Designing a minibinder against a DUF2795 domain-containing protein

How can a small helical protein cover exposed hydrophobic side chains when charged and polar groups lie all around them? That is the problem posed by this site on a DUF2795 domain-containing protein, where helices and loops present valine, phenylalanine and isoleucine beside acids, amides and arginines.

The target sequence is: MGVRPPSSGDDDDPESVEFGIAAVDAHLRTADLSFPATKDDVAAELGHERIPYDVHGNDVALGEMLDEVQAREFRSRQQLLNELHQPFEEYRQEHSGGMFQQVRSMLPF

The starting binder, 64 residues long, is: QSRKERIKDRFYEALSEASEAKNDEEAARRAMKNAEKYAEELNEPKFLSYAKELFRSYDEKFAQ

The two are predicted to dock like this:
């Protein structure tokens, strides 16, 4: 049952276990960003970060998810994560999760 | 702050605790178990779907 130690995997222990808002939270912990923050502040600091949106490692720029958020400012980290939850879940369900999602991602929308 | 918003806050806090636990399997599993509990209390499909896939990802991490 005990698997081999991941000797070859130690070189890339990305936080790929986490996706969606959990991955965003990991970036927030290392970002130089204080709340309250505007959507522009968040986009300037983190908008270019590639965020895995599913367990398969497919990713999207955080700025693209922020564009789906209606709020223009956030009073706390938790509010930001809460506002991003729905965009990430919609993206995940539309763009990943097997053959159906692969076919959808080939469409122009 | 409504009851559902307090549960969402606890859910997000548990996710952060799981992330901060890194390779401490016991701490990470405890945090993820709490996150799953809060997702079940919310009983909203998108929270449940997300939480179950995330928990599976953590289980796979510690099963290697």
């Amino acid at each position: 049952m005990g698997v081999r130690p991941p000797s070859s995997g130690d070189d890339d222990d990305p936080e790929s276990v986490e996706f969606g808002i959990a991955a965003v939270d990991a970036h927030l912990r290392t970002a130089d960003l204080s709340f309250p923050a505007t959507k522009d502040d968040v986009a300037a600091e983190l908008g270019h970060e590639r965020i895995p949106y599913d367990v398969h490692g497919n990713d999207v720029a955080l700025g693209e998810m922020l564009d789906e958020v209606q709020a223009r400012e956030f009073r706390s980290r938790q509010q930001l994560l809460n506002e991003l939850h729905q965009p990430f879940e919609e993206y995940r369900q539309e763009h990943s999760g097997g053959m159906f999602q692969q076919v959808r991602s080939m469409l122009p929308f | 702050q409504s009851r559902k918003e307090r549960i969402k806050d606890r859910f997000y806090e548990a996710l952060s605790e799981a992330s901060e636990a890194k390779n401490d399997e016991e701490a990470a599993r405890r945090a993820m178990k709490n996150a799953e509990k809060y997702a079940e209390e919310l009983n909203e499909p998108k929270f449940l779907s997300y939480a179950k896939e995330l928990f599976r990802s953590y289980d796979e991490k510690f099963a290697q």

Nothing here has been measured: all structures and effects on binding are a model's predictions. Each variant is built from the reference, the best design so far, and its substitutions are kept only if it ranks better.

Problem. What happens with K46→L and E60→R, at opposite ends of the binder's third helix?

Solution. The variant ranks far worse. Binder K46 lies against target E89 and forms a salt bridge with target E90, while binder E60 has no lasting contact. Leucine cannot make that bridge, but the model cannot place the variant reliably, so the cause remains open.

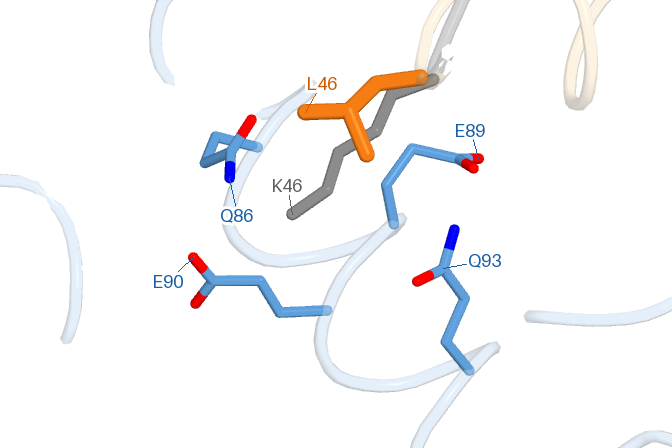
K46→L is shown near target Q86, E89, E90 and Q93, with the old side chain gray, the new one orange and target residues blue. These views use one predicted model apiece and draw its polar contacts as dashes; the text goes by what most predictions agree on, which may be fewer bonds.

Problem. How does the first helix respond to S16→D and E20→P?

Solution. The pair is predicted to be strongly deleterious. Binder S16 hydrogen-bonds to target D25, and binder E20 rests against target R29. Aspartate probably repels D25, and proline, lacking an amide hydrogen, may disrupt the helix.

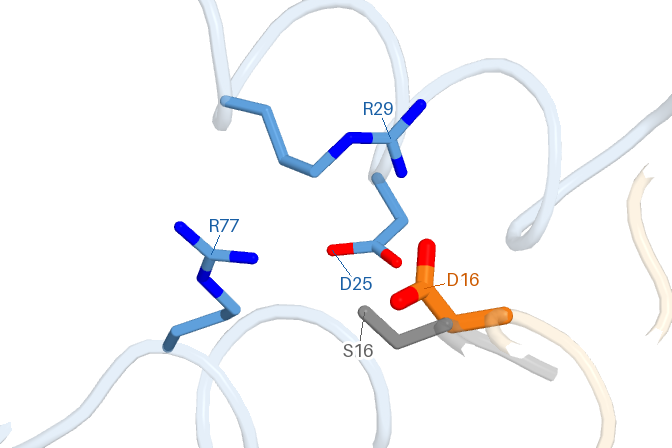
S16→D is shown with target D25, R29 and R77.

Problem. What about S49→E and E53→A, a turn apart in the third helix?

Solution. Predicted affinity decreases sharply. In the reference, target R92 makes a hydrogen bond with binder S49 and a salt bridge with binder E53, which also touches target F19. Alanine offers neither charge nor reach, and a glutamate one turn earlier apparently does not compensate.

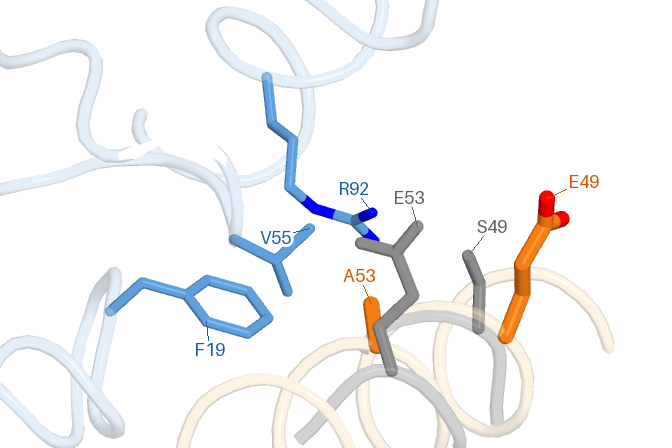
S49→E and E53→A appear with target F19, V55 and R92.

Problem. Suppose K46→L comes with Y58→F, farther along the same helix. What follows?

Solution. This variant ranks worse, with no dependable binding geometry. Leucine cannot pair with target E90, and phenylalanine, though it might still cover target V17, lacks the hydroxyl for tyrosine's hydrogen bond to target E18. Their effects cannot be separated here.

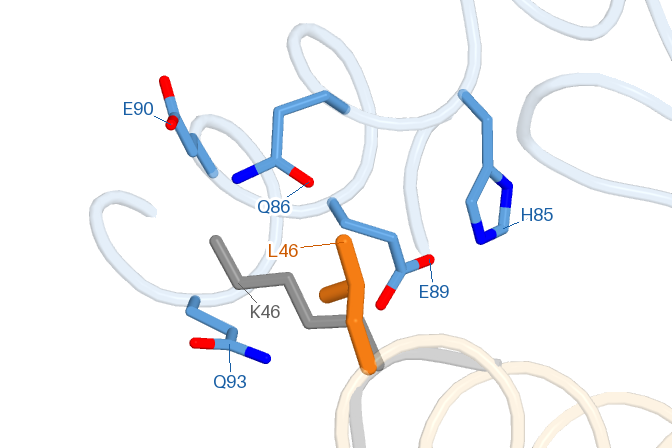
K46→L is drawn with target H85, Q86, E89, E90 and Q93.

Problem. What do M32→L in the second helix and E60→R in the third do together?

Solution. The variant ranks far better and becomes the reference. Neither methionine nor leucine at binder position 32 keeps in contact with the target, and the new arginine only grazes target V55. These contacts do not explain the gain, which might arise within the binder's fold or from its altered charge.

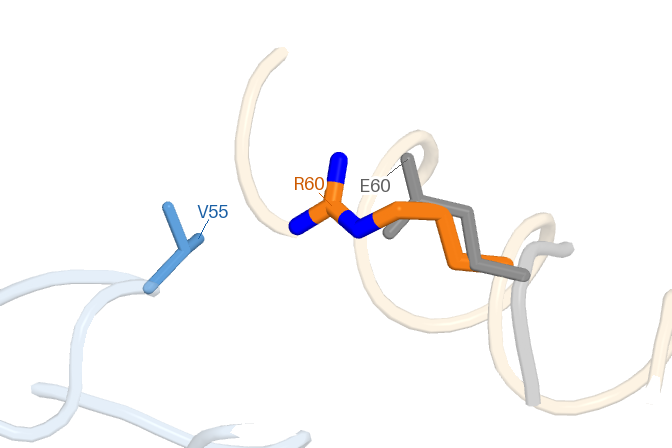
E60→R is shown with target V55.

Problem. On this background, how do K46→L and L48→I fare in the third helix?

Solution. By the model, the variant is much less likely to bind. Binder K46 now touches target Q86 and makes a backbone hydrogen bond to target H85, while binder L48 has no regular target partner. Isoleucine branches close to the backbone and may suit the helix less well, though its effect is not isolated.

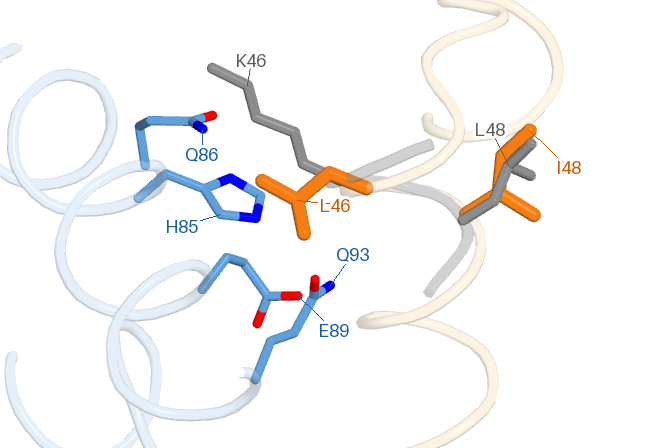
K46→L and L48→I appear with target H85, Q86, E89 and Q93.

Problem. What should we expect from F47→W and R60→K, both in the third helix?

Solution. Predicted affinity decreases greatly. Binder F47 sits against target H85, where the larger indole may not fit. Binder R60 only brushes target V55, but its replacement could also contribute.

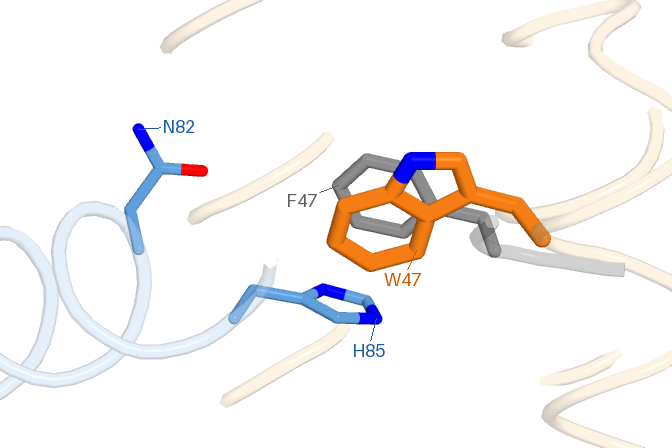
F47→W is shown with target N82 and H85.

Problem. How does the same helix take K46→M with S57→A?

Solution. The pair is predicted to be beneficial, and both substitutions enter the reference. Methionine lies along target H85, Q86 and E89, where lysine touched Q86 and made a backbone hydrogen bond to H85. Alanine trades serine's hydrogen bond to the backbone of target V17 for packing against that residue. Better nonpolar contact at either position could account for the gain.

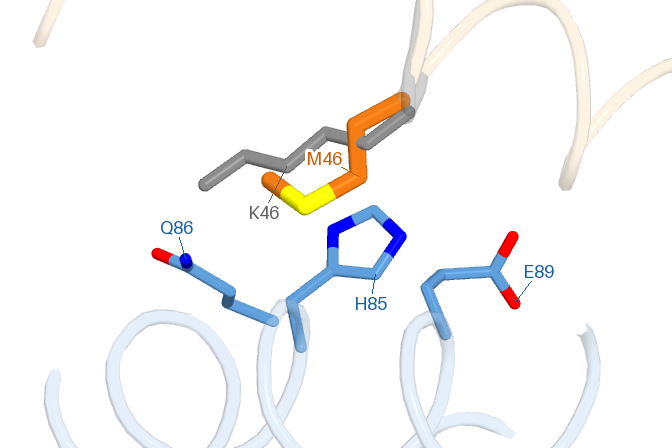
K46→M is drawn with target H85, Q86 and E89.

Problem. What results from S16→G in the first helix and L54→E in the third?

Solution. The design ranks far worse. Binder S16 now hydrogen-bonds to target D25 and R29, and binder L54 covers target F19. Glycine removes the hydroxyl and tends to loosen helices, while glutamate would bring a charge against a nonpolar ring. Either could be costly.

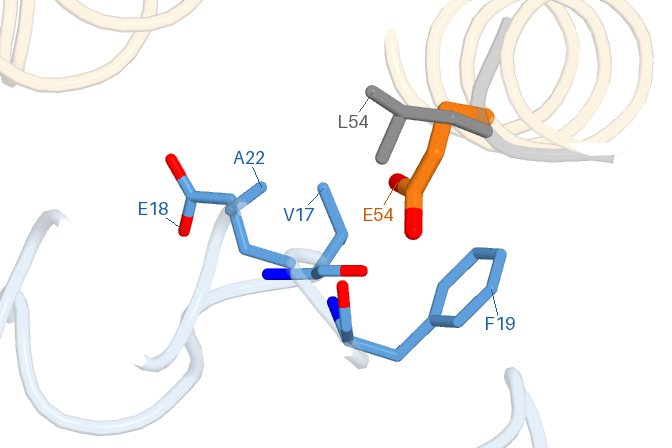
L54→E appears with target V17, E18, F19 and A22.

Problem. Where do E53→W and R60→K, in the third helix, leave the design?

Solution. The model finds it far less likely to bind. Binder E53 fits against target F19 and V55, and binder R60 skims V55. Tryptophan suits such neighbors chemically but may be too bulky here. R60→K also appears in an earlier losing variant, so it remains a suspect.

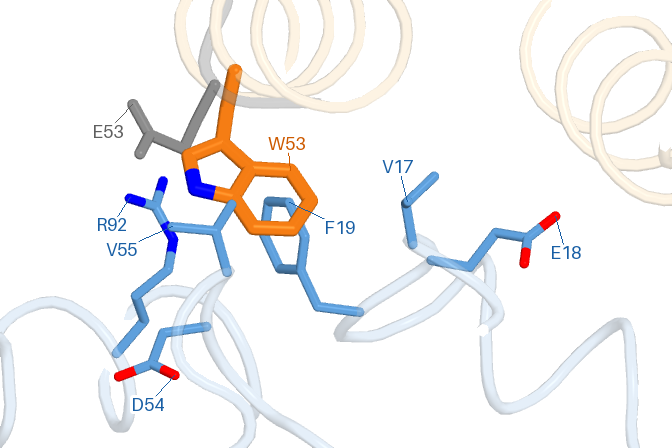
E53→W is shown with target residues including F19, V55 and R92.

Problem. What if the third helix gains two leucines, through F47→L and A57→L?

Solution. The predicted effect is strongly deleterious. Binder F47 meets target H85, and binder A57 meets target V17. Leucine may be a poor replacement for a flat ring at the first site and too large at the second.

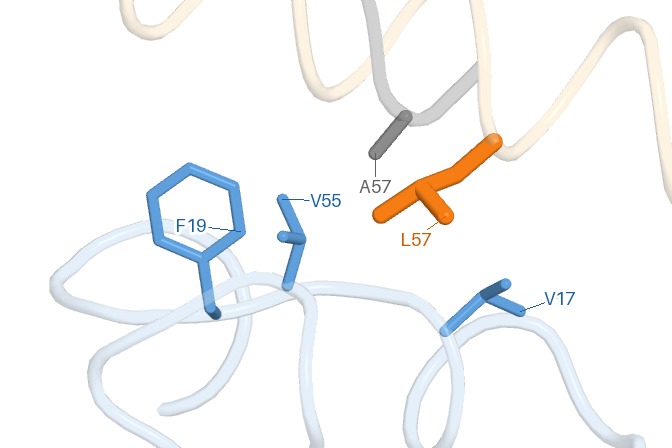
A57→L is drawn with target V17, F19 and V55.

Problem. How do the adjacent first-helix substitutions S19→K and E20→Y perform?

Solution. They bring a large decrease in predicted affinity. Binder S19 hydrogen-bonds to target E18, and binder E20 forms a salt bridge with target R29. Tyrosine gives up that bridge while lysine adds a positive charge nearby, plausibly turning attraction to R29 into repulsion.

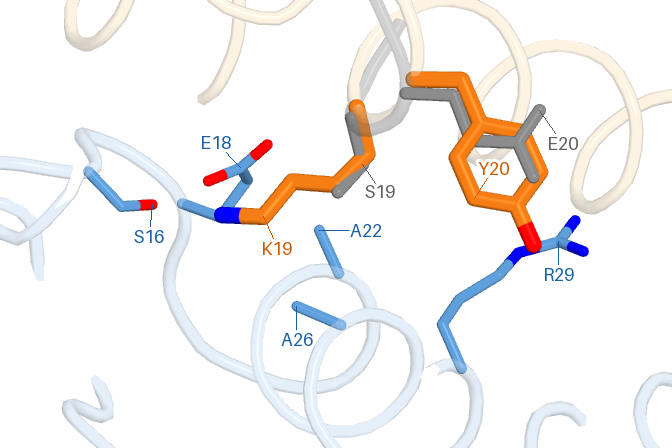
S19→K and E20→Y appear with target residues including E18, A22 and R29.

Problem. What is the effect of Y50→V and A57→Q in the third helix?

Solution. This combination ranks far worse. Binder Y50 hydrogen-bonds to the backbone of target F19 and A22 and nestles among target F19, I21, H85 and E89. Valine has neither the length nor the hydroxyl to do this, and glutamine may crowd target V17.

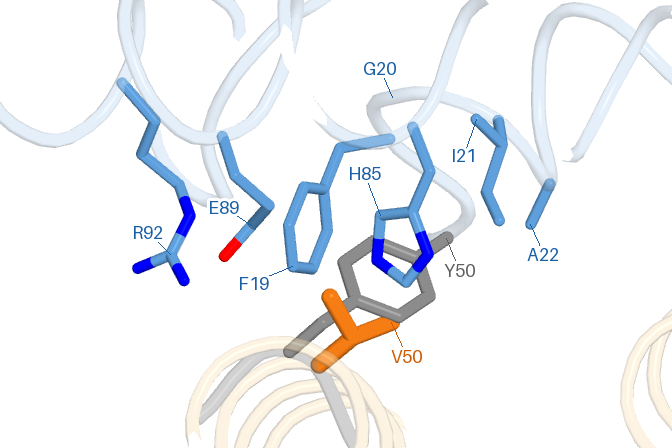
Y50→V is shown with target residues including F19, I21, A22, H85 and E89.

Problem. What comes of A35→L in the second helix and M46→L in the third?

Solution. Predicted affinity increases greatly, making this the reference. Binder L46 keeps methionine's contacts with target H85, Q86 and E89 and adds a backbone hydrogen bond to H85. Elsewhere, binder L15 gains contact with target A22 and binder E53 with target R92, while binder S49 loses its hydrogen bond to R92. Position 35 stays off the interface, where leucine might firm up the fold. Neither substitution can take sole credit, but leucine at 46 is evidently acceptable here, despite the earlier losing variants that carry it.

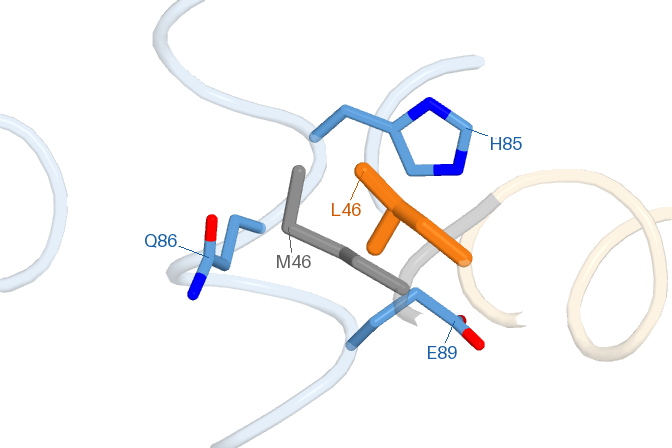
M46→L is drawn with target H85, Q86 and E89.

Problem. How do Y50→S and K61→F, in the third helix, change the prediction?

Solution. Binding becomes much less likely, by the model. Serine is probably too short to reach the backbone of target F19 and A22, and would leave the ring's space empty. Binder K61 leans on target V17, and whether phenylalanine could do so is unclear, since the variant has no reliable placement.

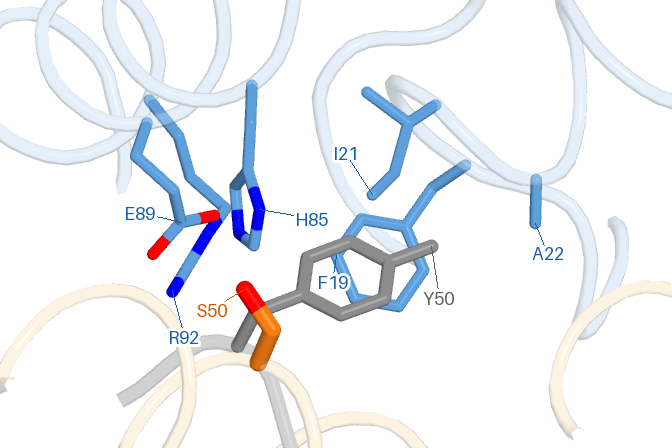
Y50→S appears with target F19, I21, A22, H85, E89 and R92.

Problem. What about L15→M in the first helix with A57→T in the third?

Solution. Together they are predicted to be highly deleterious. Binder L15 fits against target I21 and A22, a surface that flexible methionine may hold less well. Threonine adds a branch where alanine meets target V17, and may be harder to accommodate than alanine or serine.

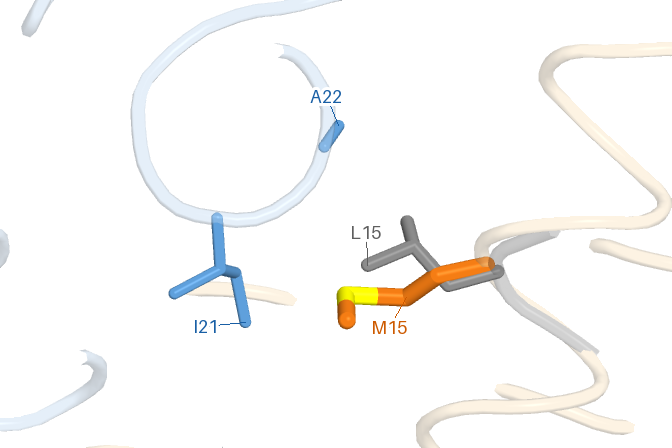
L15→M is shown with target I21 and A22.

Problem. Where does a variant with S19→K in the first helix and K61→V in the third rank?

Solution. It ranks far worse than the reference. Binder S19 now hydrogen-bonds to both target E18 and R29, and lysine may overshoot the first and repel the second. Valine at 61 may also fall short of target V17, which lysine's long chain reaches.

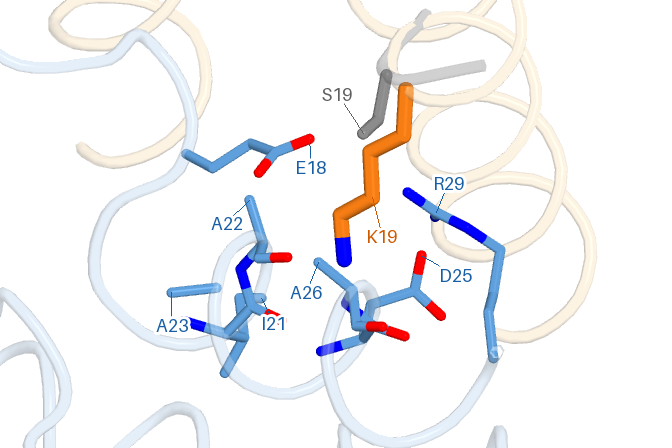
S19→K is drawn with target residues including E18, A22, D25 and R29.

Problem. What happens when K8→H in the first helix joins K61→Y in the third?

Solution. Predicted affinity decreases steeply. Binder K8 makes only glancing contact with target N82, and binder K61 lies against target V17. Lost positive charge or a poorly fitting ring might matter, but these contacts offer no clear explanation.

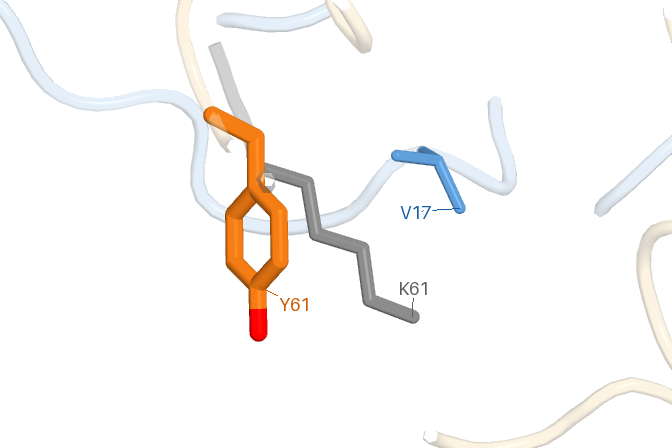
K61→Y appears with target V17.

Problem. What if a hydroxyl moves between rings on the third helix, through F47→Y and Y58→F?

Solution. The exchange is predicted to be strongly deleterious. Binder F47 touches target H85, where an added hydroxyl may lack room or a partner. Binder Y58 touches target V17 but no longer hydrogen-bonds to target E18 in the reference, so loss of that bond cannot be assumed to be the cause.

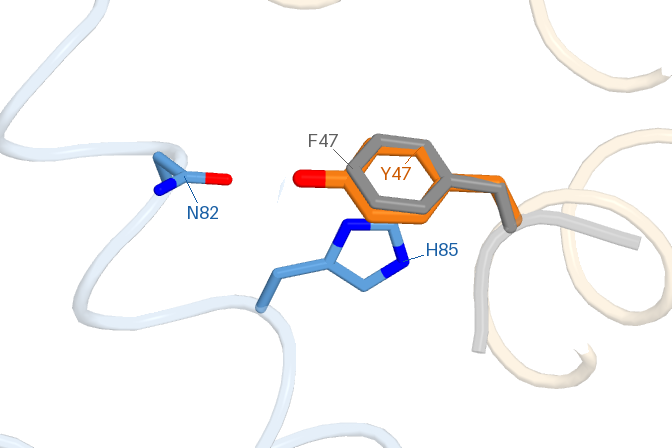
F47→Y is shown with target N82 and H85.

The best design overall carries M32→L, A35→L, K46→L, S57→A and E60→R. It ranks far better than the start, and the model is confident of its interface.

Its sequence is: QSRKERIKDRFYEALSEASEAKNDEEAARRALKNLEKYAEELNEPLFLSYAKELFRAYDRKFAQ

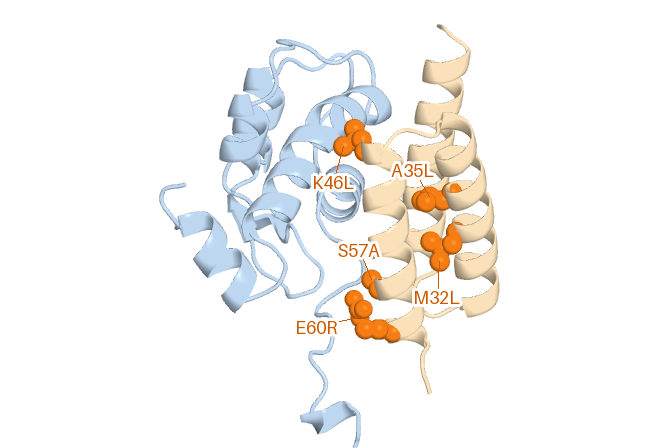
The whole final complex shows the target in pale blue and the binder in pale orange, with side chains that differ from the start as orange spheres.

What, then, does this target want? At the center, the predictions favor tyrosine at binder position 50, with its ring against target F19 and I21 and its hydroxyl reaching the target backbone. Around it they favor nonpolar cover: binder L15 on target I21 and A22, binder L54 on target F19, and binder F47 and L46 on target H85. Target V17 is best met by a small residue at binder position 57, flanked by Y58 and K61. Binder Y12, never varied, adds packing and hydrogen bonds to target N82 and H85.

At the rim, the predictions favor small hydrogen-bonding serines at binder positions 16 and 19 and glutamate at 20, facing target E18, D25 and R29, with binder E53 lying against target F19, V55 and R92. Leucines at binder positions 32 and 35 and arginine at 60 accompany the largest predicted gains while making little or no target contact.

The predictions disfavor proline or glycine in the first helix's binding face, like charges near target D25 or R29, an acid at binder position 54, a shorter side chain at 50, and added bulk at 47, 53 or 57. Because every substitution comes with a partner, each of these preferences remains an inference.